# Reading a nanobody interface, edit by edit

The target was a Clostridium protein containing a Phage-Barnase-EndoU-ColicinE5/D-RelE like nuclease 3 domain, and the binder was a 113-residue nanobody. All structures and outcomes here were computed, and none was measured. Numbering runs sequentially along each chain.

Target sequence: MKKMYRIYKKVGNLNISLIEELIEYDFPSSVYISSRVINHIIKKHGKQFTKTVKNNIIKIMEEIIRCPDYIGIDPLRINSGALELVKKIDSNILLALEYDEEGQYIYVATMYPITESRMISRLNSGRLISCNDEETQDIF

Starting nanobody: QVQLQESGGGLVQPGGSLRLSCAASGTDLSLWANGWYRQAPGKERELVASIGVRDNTKYAESVEGRFTISRDNVKNTLYLQMNSLKPEDTAMYYCRDRGSRSWGQGTQVTVSS

Predicted complex (target, then binder):
Amino acid sequence: MKKMYRIYKKVGNLNISLIEELIEYDFPSSVYISSRVINHIIKKHGKQFTKTVKNNIIKIMEEIIRCPDYIGIDPLRINSGALELVKKIDSNILLALEYDEEGQYIYVATMYPITESRMISRLNSGRLISCNDEETQDIF
Amino acid sequence: QVQLQESGGGLVQPGGSLRLSCAASGTDLSLWANGWYRQAPGKERELVASIGVRDNTKYAESVEGRFTISRDNVKNTLYLQMNSLKPEDTAMYYCRDRGSRSWGQGTQVTVSS
């Protein structure tokens, strides 16, 4: 049983109409992050980021959630709503999300750069797909 | 390359049954919502049935109780069991994987006495 941490901070809203179109599953839209997860990301992946990304982690998370370039599903955790969002910043940055169904909230589990070869592999297998909506096209 | 291949259509009498299949490659149907759509001549393509990632299903009101959508994740194949067929079910039937946003080429179902 997972508990909601009192220090969770909201970092954005999922595009629910895109999620519903792709998977036909009801998620809450609000995405949260804890300071513990931020520290974990910096400790585990901090040297993999550019200075720009490392210095702007929250802003980068907000941007990925708002306007991802790709969306993916972790096949091992499909029933737990294990969404992955990818956006090209300096490199392709993957934001892994988890759904706490008992608590009815979405949270950031981790963030890291994904390699080009892993991107290609996931696109070819259908695990990762390109987002193609007018909001994404208009922004970029 | 994503490929979706429909089969199982044909000519059937009213009240008859058919089972449509859609074999997929280049995508994993279990990761995304999938659906069957149909288009009669001169009409817009319409959703017939859909299945979500947690096996939740939806049906058009005109087919509810008569049609059943299902998915075999081992064979990576989507099915539509069509019972109690009516002349108004006559259409080209297409499968769609919503993840890849791909369509099959379609299979014709004709219900005629």

In the starting model, the nanobody's CDR1 laid Leu31 against target Ile73, Pro75, Ile78 and Arg127, and Trp32 against target Leu22, Ile23, Gly72, Ile73 and Ile129. Binder Ala33 and Val53 made backbone hydrogen bonds with target Leu22 and Ile23. Polar side chains from CDR2 and CDR3 met the target's acidic Glu21, Glu24 and Glu101.

Each step edited the parent sequence, meaning the best design so far.

## Step 1: R54V+G99F

Following R54V+G99F, predicted binding was far weaker, with no reliable pose. In CDR2, Arg54 had hydrogen-bonded to target Tyr25 and Asn79 and formed a salt bridge with Glu101. Valine lacks that reach and charge, though phenylalanine at CDR3 position 99 may also have crowded the interface.

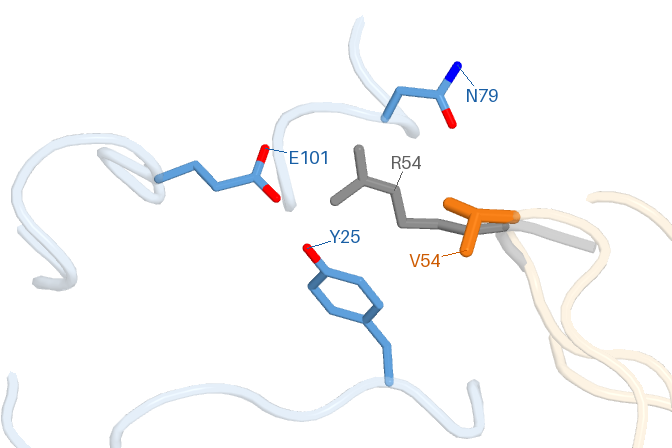
R54V overlaid on the earlier pose, with the old side chain gray, the new one orange, and target Tyr25, Asn79 and Glu101 blue. Throughout, dashed lines are the polar contacts of just the one model drawn; the description keeps to bonds found in a majority of the models.

## Step 2: R54Q+R101E

When R54Q+R101E was assessed, it fell far below the parent sequence, and its placement was uncertain. Neutral glutamine could not keep the salt bridge to target Glu101. Glutamate also reversed the charge of CDR3's Arg101, which had hydrogen-bonded to the backbone of target Ser130.

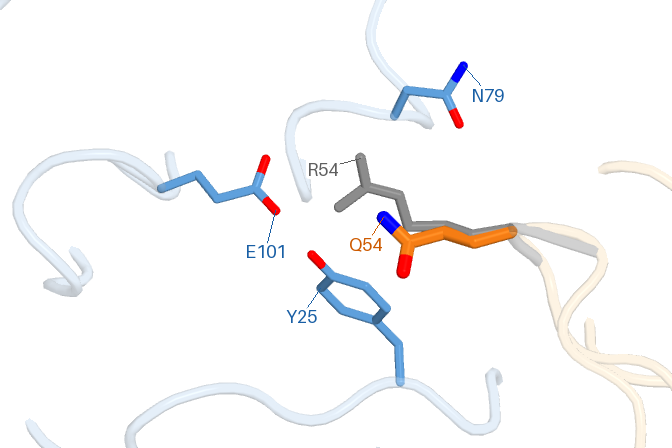
R54Q overlaid on the earlier pose, beside target Tyr25, Asn79 and Glu101.

## Step 3: L31D+V53I+K58H

Engineered into the parent sequence, L31D+V53I+K58H greatly loosened predicted binding and left no trustworthy pose. Aspartate brought charge to leucine's largely hydrophobic patch, and histidine was unlikely to keep Lys58's salt bridge to target Glu24. Either could have outweighed the conservative edit at 53.

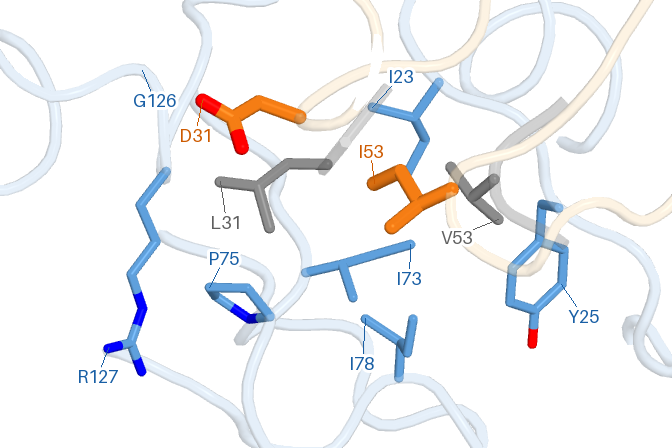
L31D and V53I with target Ile23, Ile73, Pro75, Ile78 and Arg127.

## Step 4: W32I+R98I

With W32I+R98I, the binder was expected to bind far less avidly and could not be placed reliably. Isoleucine offers neither tryptophan's broad ring nor its hydrogen bond to the backbone of target Gly126. Arg98's polar contacts with target Glu21 and Glu24 were given up too.

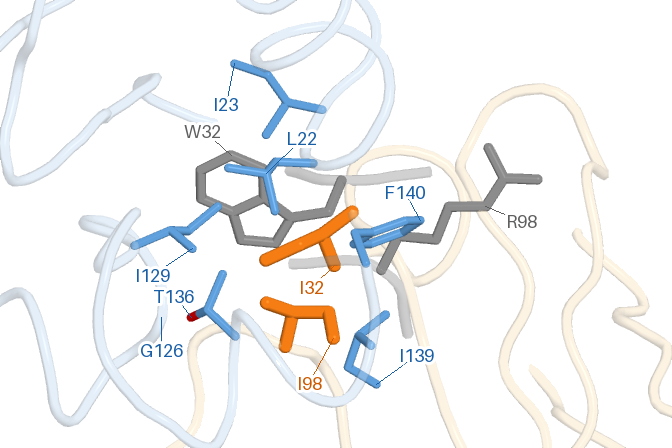
W32I and R98I with target Leu22, Ile23, Gly126 and Ile129.

## Step 5: G52S+R101K

The G52S+R101K substitutions sharply reduced predicted affinity, leaving the pose unresolved. Binder Gly52 had only grazed target Ile23 and Glu24, and lysine kept Arg101's charge. The contacts do not explain so large a drop.

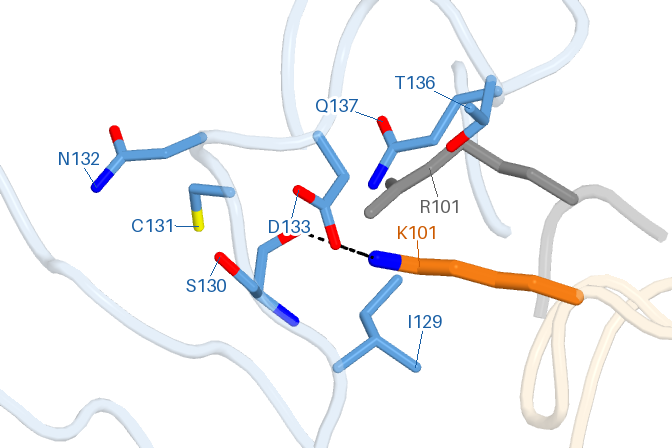
R101K near target Ile129, Ser130 and Thr136.

## Step 6: L31Y+V53M+R98H

Following L31Y+V53M+R98H, the nanobody was predicted to bind more strongly, and it became the parent sequence. Tyr31 kept leucine's contacts with target Ile73, Pro75 and Arg127 and traded Ile78 for Gly126. The longer Met53 reached Ile78 while retaining the backbone bond to Ile23.

His98 still hydrogen-bonded to the backbone of target Glu21, but the salt bridges from binder positions 58 and 98 to Glu24 disappeared, as did Arg101's bond to target Ser130. Better packing may have outweighed these losses.

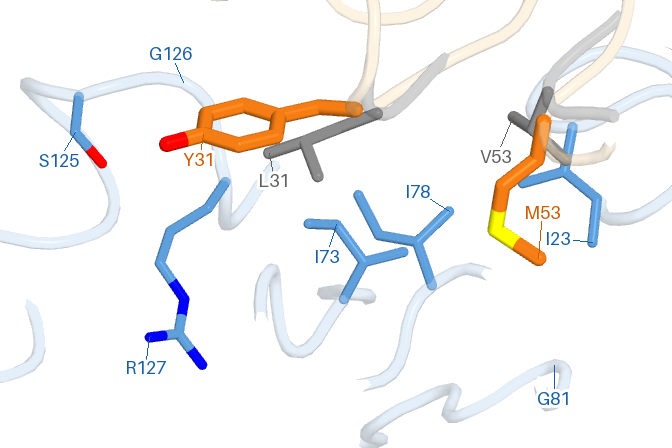
L31Y and V53M with target Ile23, Ile73, Ile78, Gly126 and Arg127.

## Step 7: S50Y+N56R

On assessment, S50Y+N56R badly underperformed the parent sequence, with no dependable pose. In CDR2, Ser50 had hydrogen-bonded to target Glu24, and Asn56 to its backbone. Arginine's charge suits an acidic neighbor in principle, but both replacements may have been too large.

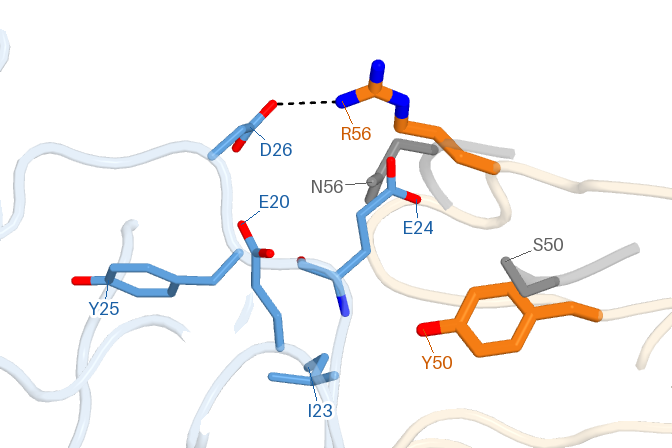
S50Y and N56R around target Ile23, Glu24 and Tyr25.

## Step 8: S30F+A33N+R54G

Introduced together, S30F+A33N+R54G severely weakened modelled binding and left the pose in doubt. Glycine removed the charge facing target Glu101. Asparagine added polar bulk where Ala33 had fitted against target Ile23 and Glu24, while phenylalanine replaced a serine that only brushed Ile78.

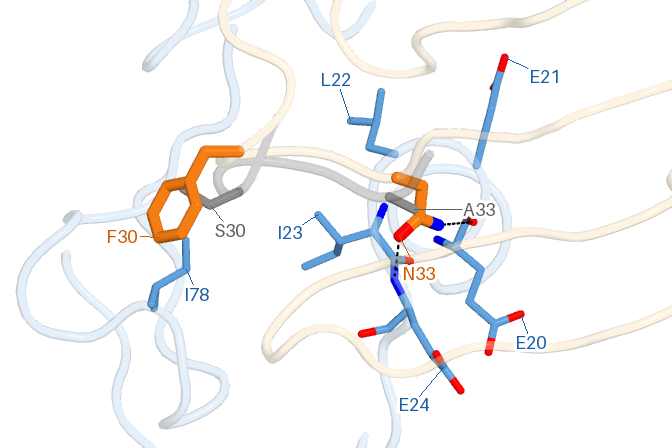
S30F and A33N with target Leu22, Ile23, Glu24 and Ile78.

## Step 9: I51L+N56V+R101V

With I51L+N56V+R101V, expected binding was much poorer, and no convincing complex emerged. Binder Ile51 and Arg101 had made only glancing contacts. Valine cannot reproduce Asn56's hydrogen bond to the backbone of target Glu24, a plausible but untested cause.

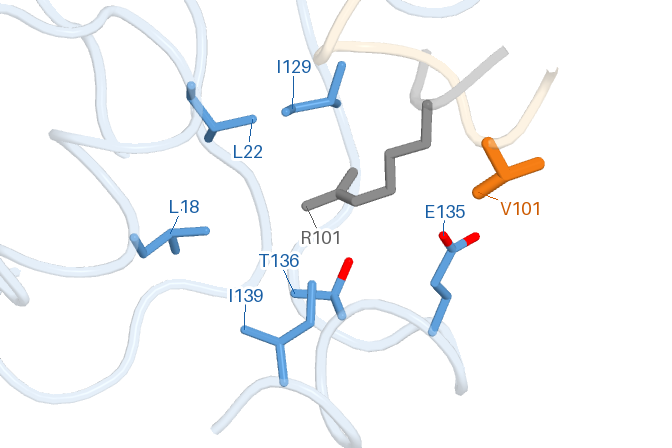
R101V overlaid on the earlier pose, near target Leu18, Glu135 and Thr136.

## Step 10: M53Y+R54K

The M53Y+R54K substitutions enhanced predicted affinity and were carried forward. Tyr53 left target Ile78, kept Ile23 and spread across Tyr25, Phe27, Asn79 and Gly81, hydrogen-bonding to the backbones of the last two. Lys54 retained only the Glu101 salt bridge, suggesting that charge mattered more than arginine's other contacts. Nearby, binder Asn56 settled against target Tyr25, and Lys58 regained its bridge to Glu24.

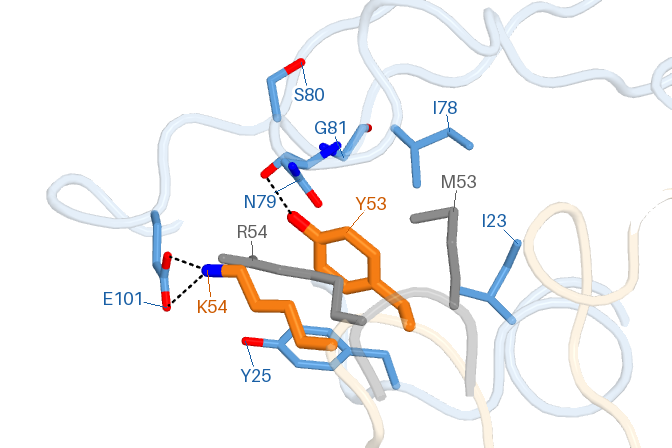
M53Y and R54K with target Ile23, Tyr25, Asn79, Gly81 and Glu101.

## Step 11: T27Q+G99F

Following T27Q+G99F, computed binding was far weaker, with no credible pose. CDR1's Thr27 had only skimmed target Ser125 and Gly126, and Gly99 had lightly touched target Leu22 and Ile129. A light contact need not mean spare room, and glycine may also have allowed a particular loop shape.

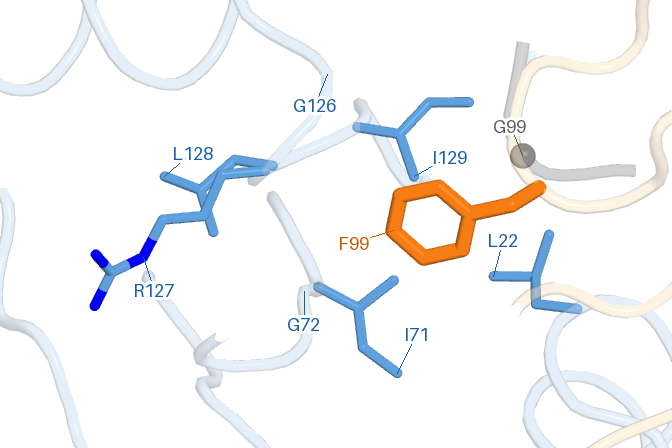
G99F beside target Leu22, Gly126 and Ile129.

## Step 12: G26A+S30M+Y53F

When assessed, G26A+S30M+Y53F performed about like the parent sequence and was not adopted. Binder Ala26 and Met30 stayed marginal. Phe53 lost tyrosine's side-chain hydrogen bonds but still covered target Tyr25, Phe27, Asn79 and Gly81. The hydroxyl therefore seemed dispensable, although a new bond from binder Thr27 to target Ser125 may have compensated.

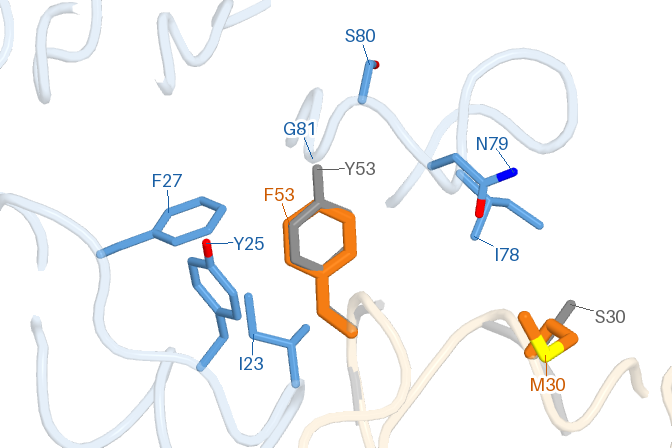
Y53F and S30M with target Tyr25, Phe27, Ile78, Asn79 and Gly81.

## Step 13: S50A+R101Y

Built into the parent sequence, S50A+R101Y greatly loosened predicted binding, and the placement became unreliable. Alanine removed the hydroxyl that bonded to target Glu24. Tyrosine removed the charge of Arg101, which by then formed a salt bridge with target Glu21. Either loss could have mattered.

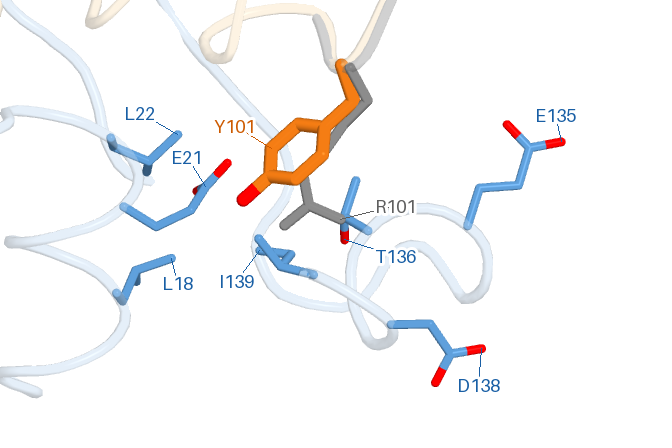
R101Y overlaid on the earlier pose, near target Glu21, Thr136 and Ile139.

## Step 14: S30I+Y53M

With S30I+Y53M, the binder was expected to bind more avidly, and it became the parent sequence. Ile30 made a real hydrophobic contact with target Ile78. Met53 gave up target Phe27 and tyrosine's side-chain hydrogen bonds but held Ile23, Tyr25, Asn79 and Gly81. Binder Lys54 gained packing and a backbone hydrogen bond with Asn79.

Methionine had been replaced in step 10 and returned here with different neighbors, so neither step ranked it against tyrosine alone.

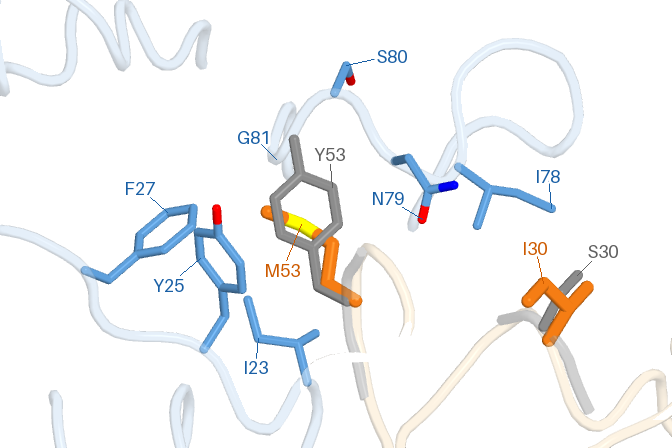
S30I and Y53M with target Ile23, Tyr25, Ile78, Asn79 and Gly81.

## Step 15: G26S+S50D+G99N

The G26S+S50D+G99N substitutions sharply reduced predicted affinity and gave no settled pose. Aspartate put a negative charge beside target Glu24, probably turning a hydrogen bond into repulsion. Two binder glycines at the interface edge also gained side chains.

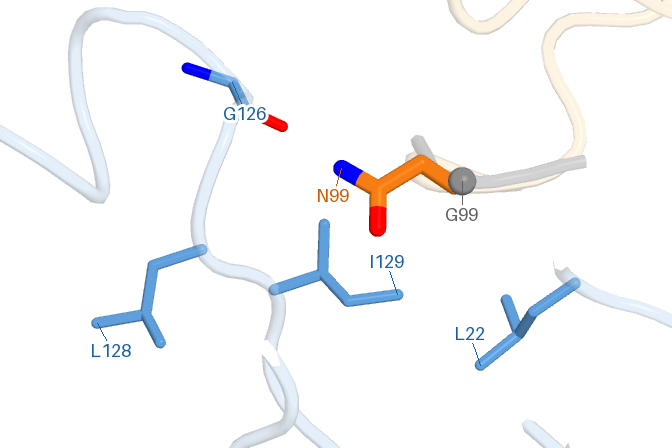
G99N overlaid on the earlier pose, near target Leu22, Gly126 and Ile129.

## Step 16: S50D+G99H

Following S50D+G99H, predicted binding was far weaker, and the pose was uncertain. Binder Gly26 was intact this time, so editing it was not necessary for such a drop. Repulsion from target Glu24 and crowding near Leu22 and Ile129 both remained possible.

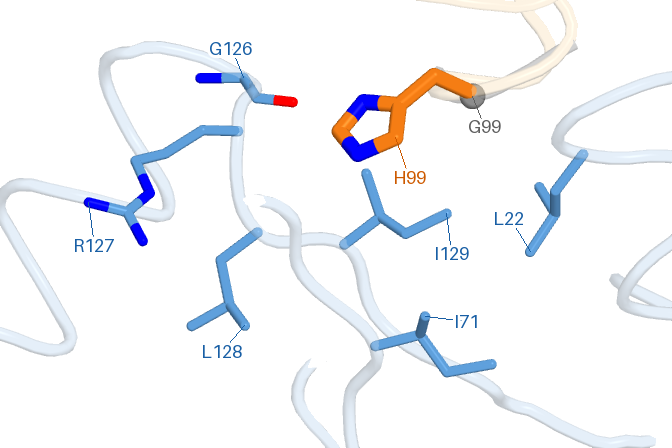
G99H overlaid on the earlier pose, near target Leu22, Ile71 and Ile129.

## Step 17: Y31L+R96G

Once assessed, Y31L+R96G ranked far below the parent sequence and lacked a reliable pose. Tyr31 had covered target Ile73, Pro75, Ile78, Gly126 and Arg127, while CDR3's Arg96 had formed a salt bridge with target Glu21. Leucine had been tolerated in the starting design, which casts suspicion on the arginine loss without proving it.

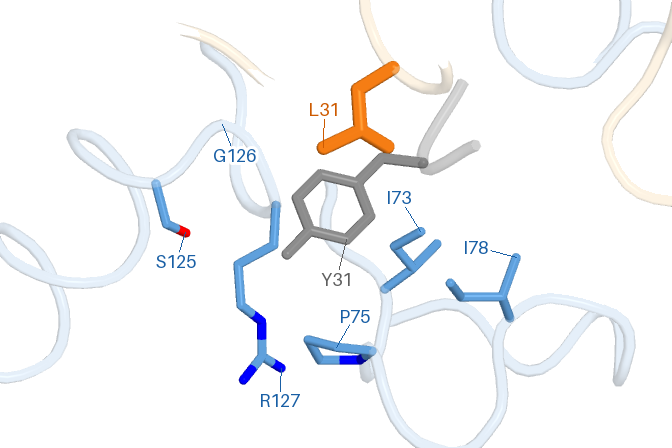
Y31L overlaid on the earlier pose, with target Ile73, Pro75, Ile78 and Arg127.

## What the predictions favor

The best design came from step 14 and differed from the start by S30I+L31Y+V53M+R54K+R98H. It was predicted to bind far better than the starting nanobody, with a confidently modelled interface.

Final nanobody: QVQLQESGGGLVQPGGSLRLSCAASGTDLIYWANGWYRQAPGKERELVASIGMKDNTKYAESVEGRFTISRDNVKNTLYLQMNSLKPEDTAMYYCRDHGSRSWGQGTQVTVSS

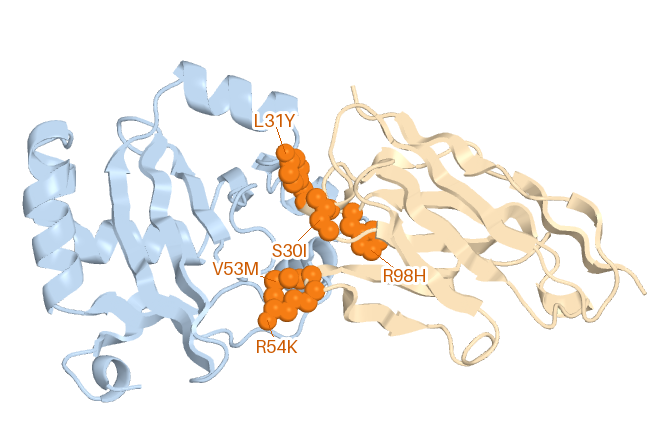
The final complex, with the target pale blue, the binder pale orange and the side chains that differ from the start as orange spheres.

Edits always came in groups, so each preference is an inference. The predictions favored hydrophobic and aromatic side chains in CDR1: isoleucine at 30 against target Ile78, tyrosine at 31 over Ile73 and Pro75, and tryptophan at 32 among Leu22, Ile23 and Ile129. Binder Ala33 and position 53 held the backbone of target Leu22 and Ile23, with methionine or an aromatic ring at 53 extending toward Tyr25 and Asn79.

Around this core, the models favored positive charge at binder 54 for target Glu101 and at 96 for Glu21, whose backbone also accepted a hydrogen bond from binder His98. Small polar Ser50 and Asn56 suited target Glu24.

The predictions argued against acidic residues at binder 31 or 50, bulk at 50 or 56, and neutral residues at 54. Every variant that replaced binder Trp32, Gly99 or Arg101 also fared far worse, so these are best left alone.